Student: The target is the bifunctional (p)ppGpp synthetase/guanosine-3',5'-bis(diphosphate) 3'-pyrophosphohydrolase, possibly just one domain: MSTLERAIVVATRAHEGQYDKGGAAYILHPLRVMMQVSTPEQRIVAVLHDVIEDTPLTLSDLAREGFTLKILAALLALSRRDGESYEDFVVRLGCDPLARTVKMADLADNSDLSRIACPGPADLARLARYRQASAYLQALA

The starting binder is a nanobody: QVQLVESGGGLVQAGGSLRLSCAASGFTFSEAIFYWYRQAPGKEREWVAAIYIPTGTTEYADSVKGRFTISRDNAKNTVYLQMNSLKPEDTAVYYCYVVTYGSYWGQGTQVTVSA

The predicted pose of the binder on its target:
Amino acid sequence: MSTLERAIVVATRAHEGQYDKGGAAYILHPLRVMMQVSTPEQRIVAVLHDVIEDTPLTLSDLAREGFTLKILAALLALSRRDGESYEDFVVRLGCDPLARTVKMADLADNSDLSRIACPGPADLARLARYRQASAYLQALA
Amino acid sequence: QVQLVESGGGLVQAGGSLRLSCAASGFTFSEAIFYWYRQAPGKEREWVAAIYIPTGTTEYADSVKGRFTISRDNAKNTVYLQMNSLKPEDTAVYYCYVVTYGSYWGQGTQVTVSA
Repeated sequence: MSTLERAIVVATRAHEGQYDKGGAAYILHPLRVMMQVSTPEQRIVAVLHDVIEDTPLTLSDLAREGFTLKILAALLALSRRDGESYEDFVVRLGCDPLARTVKMADLADNSDLSRIACPGPADLARLARYRQASAYLQALA
Repeated sequence: QVQLVESGGGLVQAGGSLRLSCAASGFTFSEAIFYWYRQAPGKEREWVAAIYIPTGTTEYADSVKGRFTISRDNAKNTVYLQMNSLKPEDTAVYYCYVVTYGSYWGQGTQVTVSA
């Protein structure tokens, strides 16, 4: 029996002590992404979308919290595998409408260079990749 | 390559039971989410049941709750659908569907429930 409030608690605890490239608390990123989407399911997936990749929590831990299999499937789709190219990852997650919607909001937040003090060539290359992914996903919607 | 092989379909009288199997290969079974879908003639494919393999967590469509049970056998890389108290409206092709890091469909197995 999952709730948005429970998802926010889980994500906040899991990301505690993590920081983004600009030095801000990492939890602010999932919270901003959550605020850019509209349905309760989308918001739950958004706030949790980095938990599996960036924290010790597992998809099984989230199953035990009572999040639905639809939410778990979207979170799995949003998790890049070792050895998976970024392009293959984006194509794969685009097949899940819930994951696709959350990823577009995620890419929008990640494309904000104002939170990076000194953007370099690697930052600009990453931004170009994000723009290509966003265009691809928008064309599927 | 990912393979999903459904079996166990057939003809059964109303009130009867069938057990469908989905044998899986070509991916990490222990990390997957499995679904059963069905499609009656002239209708859209509809979701029936789901199981998350690592925890055994299950979900069911309202139309089958209390009659159908999804289960897994991790040793055999197999998912089952136990269908009890079958009704003519359960007549459909039943499909196994898996979400791992990709998503894949089986070929389907016919279930026919006679009055």

How does it sit?

Tutor: Numbered sequentially along each chain, the binder's Ile33, Tyr52, Thr55, Glu59 and Val99 cover a largely helical target patch including Leu59, Ser60, Leu69, Leu72 and Ala73. Its Tyr101 reaches the target's Leu76, Ser79, Arg81 and Arg92. All structures and outcomes here come from computer prediction, with nothing measured.

Student: The first step is E31D, in CDR1, where Glu31 grazes the target's Leu76. Does it make the binder less effective?

Tutor: No, it is predicted to be more effective, and becomes the running best. Asp31 lightly touches the target's Leu59, Ser60 and Leu76, while binder Tyr101 leaves Ser79. The shorter side chain may fit more easily.

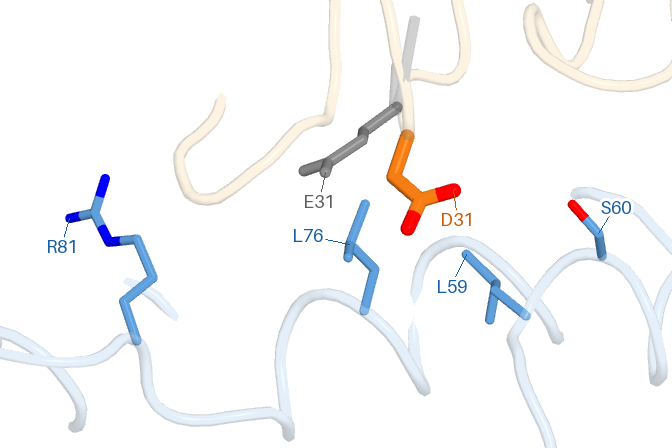
E31D near target Leu59, Ser60, Leu76 and Arg81, with the old side chain gray, the new orange and target residues blue. These views use one predicted model apiece and draw its polar contacts as dashes; the text counts only contacts that most of the models share.

Student: Ile33 packs against the target's Leu69, Leu72 and Ala73. Does I33L retain, exceed or fall short of the running best's binding?

Tutor: It falls far short in the prediction, with no reliable pose. Leucine is equally hydrophobic but branches farther out, so shape probably matters here.

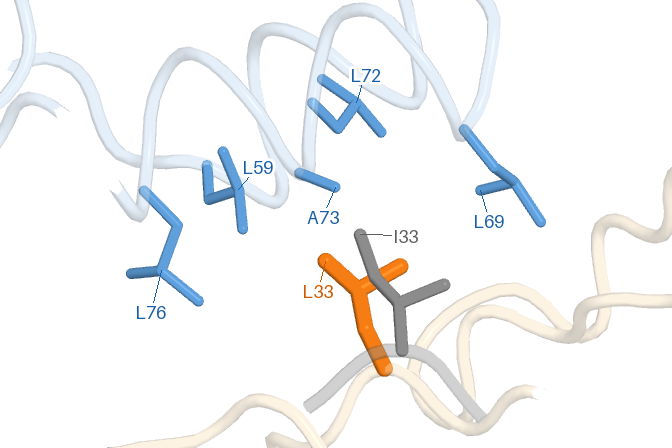
I33L with target Leu59, Leu69, Leu72, Ala73 and Leu76.

Student: Val99, in CDR3, now just brushes the target's Ala73 and Leu76. Does V99Y tend to improve or spoil binding?

Tutor: Neither, as modelled, so valine stays. Tyr99 lies against the target's Leu76 and Ala77 and hydrogen-bonds to Arg92, but binder Ile33 loses Leu69, perhaps cancelling the gain.

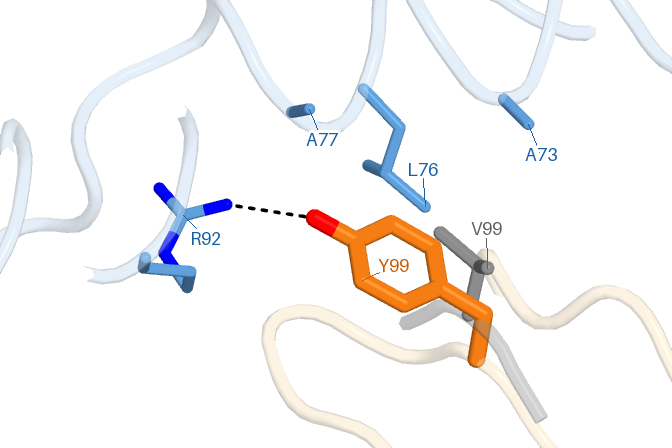
V99Y with target Ala73, Leu76, Ala77 and Arg92.

Student: Glu59, in CDR2, rests on the target's Thr68 and Leu69 and hydrogen-bonds to Leu69's backbone. How would binding shift with E59M?

Tutor: It is expected to weaken greatly, and no dependable pose emerges. Methionine cannot match a carboxylate as a hydrogen-bond acceptor, which likely removes an anchor.

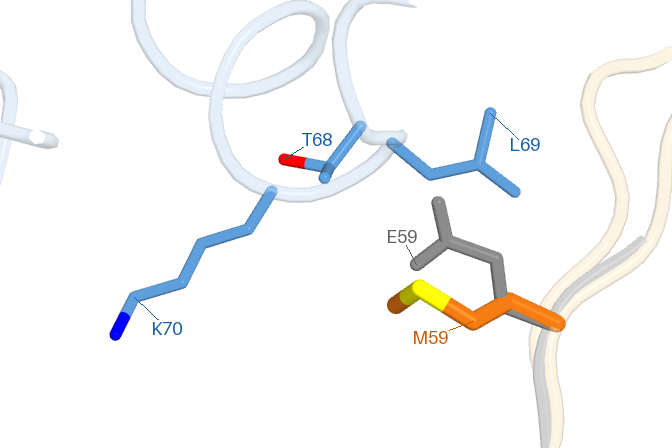
E59M, overlaid on the earlier pose, with target Thr68, Leu69 and Lys70.

Student: Tyr35 skims the target's Leu69 and Ala73, and Thr57 packs against Leu69. Does Y35L+T57E make the binder less effective?

Tutor: Yes, in the prediction. Leu35 meets Ala73, Glu57 only grazes Leu69, and the pose shifts. Binder Trp47, Ala50 and Val99 gain contacts, but Ile33 loses the target's Leu69, and Tyr52 loses Leu59 and its bond to Ser60's backbone. Those losses may dominate, though neither mutation can be blamed separately.

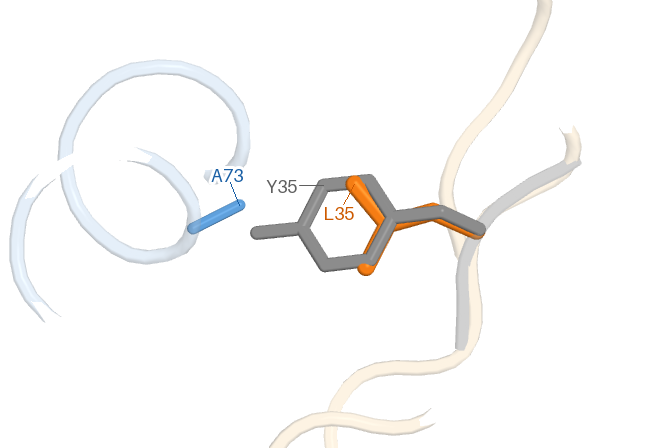
Y35L with target Ala73, the old binder overlaid on the new pose.

Student: Gly102 lightly touches the target's Arg92. How does G102P compare with the running best?

Tutor: Its predicted binding falls far short, without a trustworthy pose. Proline restricts the backbone where glycine is flexible, possibly distorting CDR3 beside Tyr101.

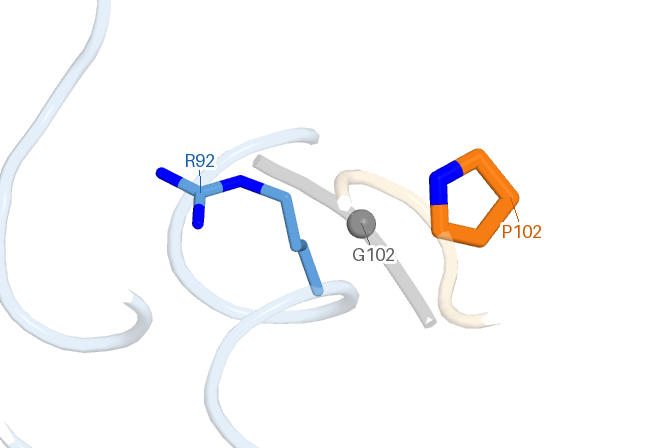
G102P, overlaid on the earlier pose, with target Arg92.

Student: Tyr101 packs against the target's Leu76, Arg81 and Arg92, and its backbone hydrogen-bonds to Arg92. Does Y101L improve or spoil binding?

Tutor: It spoils modelled binding badly, leaving the pose uncertain. A flat aromatic ring can lie against arginines, which leucine presumably imitates poorly.

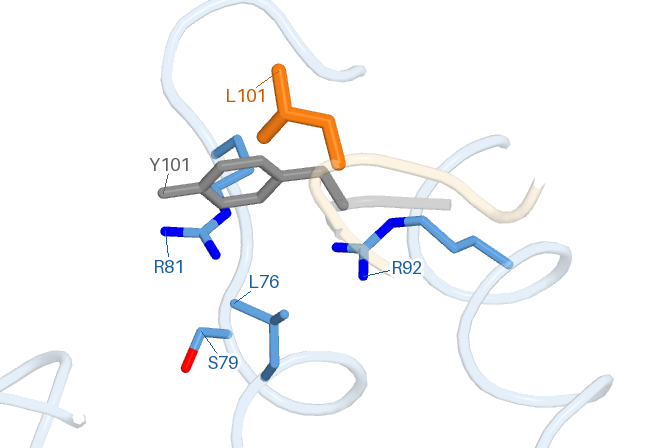
Y101L with target Leu76, Ser79, Arg81 and Arg92.

Student: Phe29, in CDR1, has no consistent contact with the target. How would binding shift with F29D?

Tutor: It is predicted to strengthen greatly, and this becomes the running best. Asp29 forms a salt bridge with the target's Arg81, so complementary charge is the likely reason.

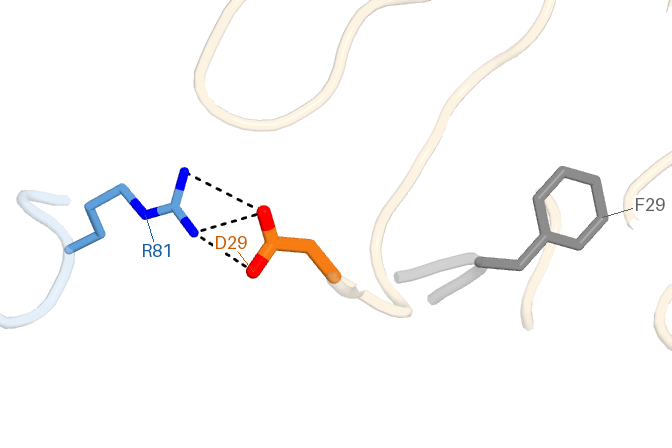
F29D with target Arg81, the old binder overlaid on the new pose.

Student: Ile51 grazes the target's Leu69. Tyr52 covers Leu59, Ser60, Ala63, Leu69 and Leu72, and hydrogen-bonds to Ser60, backbone included. Does I51L+Y52D make the binder less effective?

Tutor: Yes, far less by prediction, and no convincing pose appears. A small charged residue probably suits that leucine-rich patch poorly, though I51L could contribute.

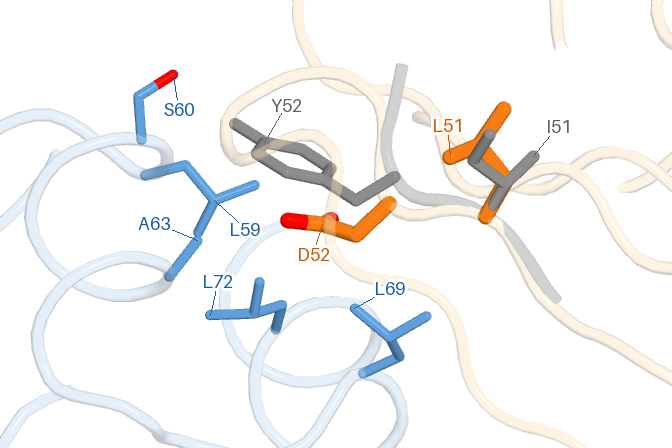
I51L+Y52D, overlaid on the earlier pose, with target Leu59, Ser60, Ala63, Leu69 and Leu72.

Student: Does Y52M alone, replacing that same ring, retain, exceed or fall short of the running best's binding?

Tutor: It falls far short as computed, again with no settled pose. Hydrophobicity alone seems insufficient, since methionine lacks both the broad ring and the hydroxyl.

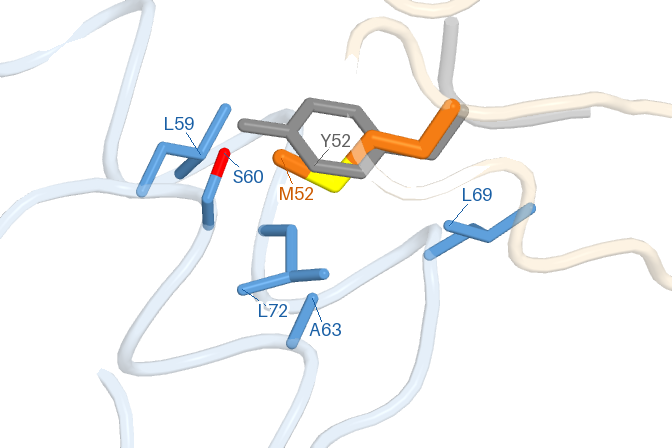
Y52M with target Leu59, Ser60, Ala63, Leu69 and Leu72.

Student: Asp29 pairs with the target's Arg81, and Tyr101 still holds Leu76, Arg81 and Arg92. Does D29P+Y101P improve or spoil binding?

Tutor: It spoils predicted binding severely. Pro29 has no lasting contact. Pro101 keeps Leu76, Arg81 and the backbone bond to Arg92, but no longer packs against Arg92, while binder Val99 gains Leu76. Losing the salt bridge, the ring or both could explain it.

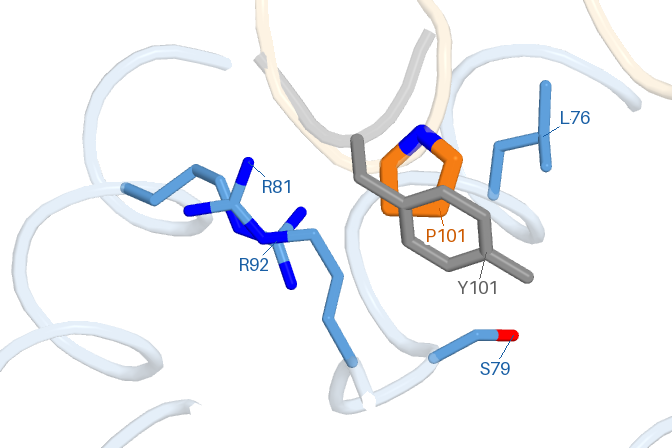
Y101P with target Leu76, Ser79, Arg81 and Arg92.

Student: How would binding shift if Y101N alone replaced that ring against Leu76 and the arginines?

Tutor: It is expected to weaken sharply. Asn101 keeps only the target's Arg81, while binder Asp31 loses Leu76 and Ile33 loses Leu69. With leucine also faring badly, the ring itself seems important.

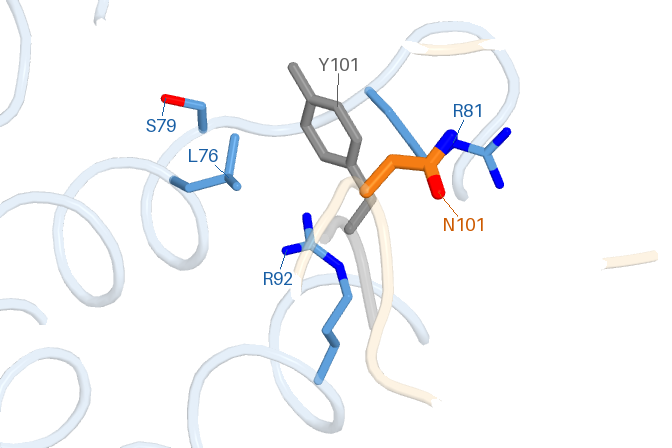
Y101N with target Leu76, Ser79, Arg81 and Arg92.

Student: Does D29K, at the position bridging to the target's Arg81, make the binder less effective?

Tutor: Yes, as modelled. Lys29 makes no stable contact, and a positive side chain cannot replace that salt bridge, which supports the charge explanation.

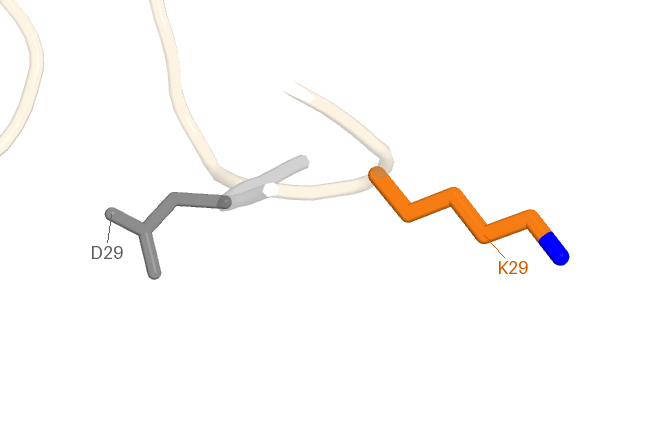
D29K, the old binder overlaid on the new pose, with no target residue near enough to draw.

Student: Val99 still only brushes the target's Ala73 and Leu76. How does V99A compare with the running best?

Tutor: Its computed binding falls short. Ala99 merely grazes Leu76, suggesting that even valine's modest bulk helps fill the space by Ala73.

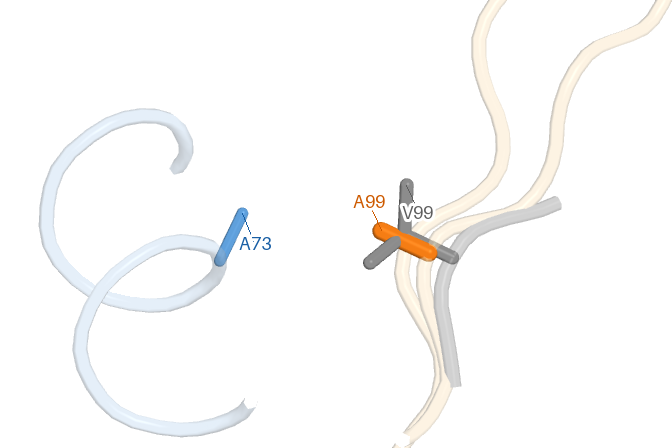
V99A with target Ala73.

Student: V99Y+S103T changes that same lightly touching valine, plus Ser103, which has no regular target contact. Does it improve or spoil binding?

Tutor: It improves predicted binding and becomes the running best. Tyr99 packs against the target's Ala73, Ala77 and Asp96, hydrogen-bonding to Asp96 and Ala73's backbone. Thr103 makes no steady contact, and binder Tyr52 loses Leu69. The new bonds may help, but V99Y alone was neutral before Asp29 arrived, so neither mutation earns sole credit.

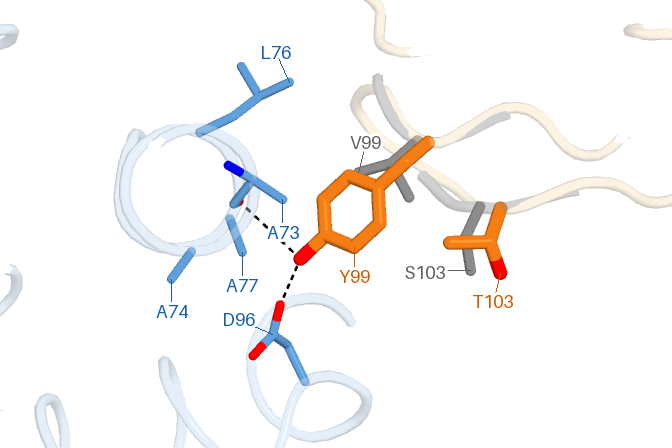
V99Y+S103T with target Ala73, Ala74, Leu76, Ala77 and Asp96.

Student: Asp31 now packs against the target's Leu59 and Leu76, while Phe34 has no persistent contact. How would binding shift with D31E+F34L?

Tutor: It is predicted to stay about level, so the running best stands. Glu31 touches the same leucines, and Leu34 gains no contact. The contacts don't explain why aspartate's earlier advantage is not seen here.

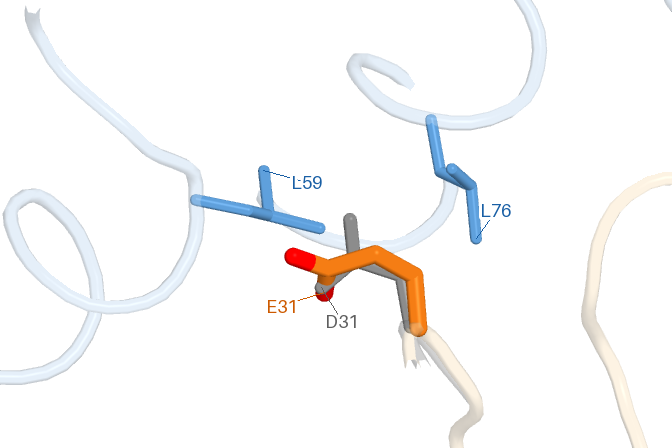
D31E with target Leu59 and Leu76.

Student: Which design is best overall?

Tutor: The one carrying F29D+E31D+V99Y+S103T, which has a confidently modelled interface and far better predicted binding than the start: QVQLVESGGGLVQAGGSLRLSCAASGFTDSDAIFYWYRQAPGKEREWVAAIYIPTGTTEYADSVKGRFTISRDNAKNTVYLQMNSLKPEDTAVYYCYVYTYGTYWGQGTQVTVSA

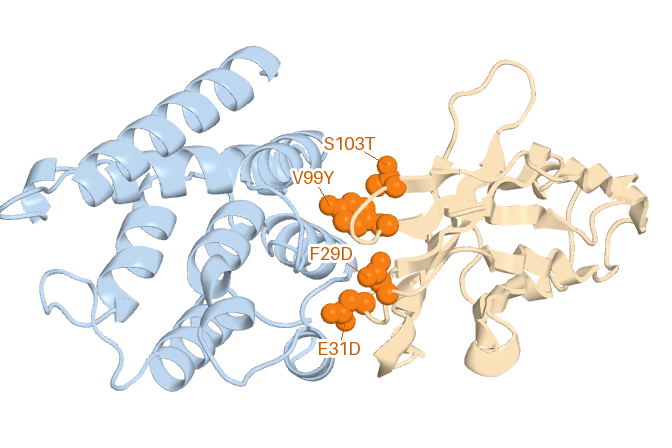
The final complex, target pale blue and binder pale orange, with side chains that differ from the start as orange spheres.

Student: What does this target want from a binder?

Tutor: The predictions favor precisely shaped hydrophobic packing supported by polar anchors. That means isoleucine at binder position 33 against the target's Leu69, Leu72 and Ala73, tyrosine at 52 over Leu59 and Ser60, and tyrosine at 101 against Leu76, Arg81 and Arg92. They favor aspartate at 29 to pair with Arg81, and glutamate at 59 to accept a hydrogen bond from Leu69's backbone.

Position 31 accommodates either acidic residue, with aspartate ahead when compared alone. Position 99 seems to need some bulk, and tyrosine does well there alongside Thr103 and Asp29. The predictions advise against replacing the rings at 52 and 101, positive charge at 29, proline at 102, and assuming that even isoleucine to leucine is a safe swap.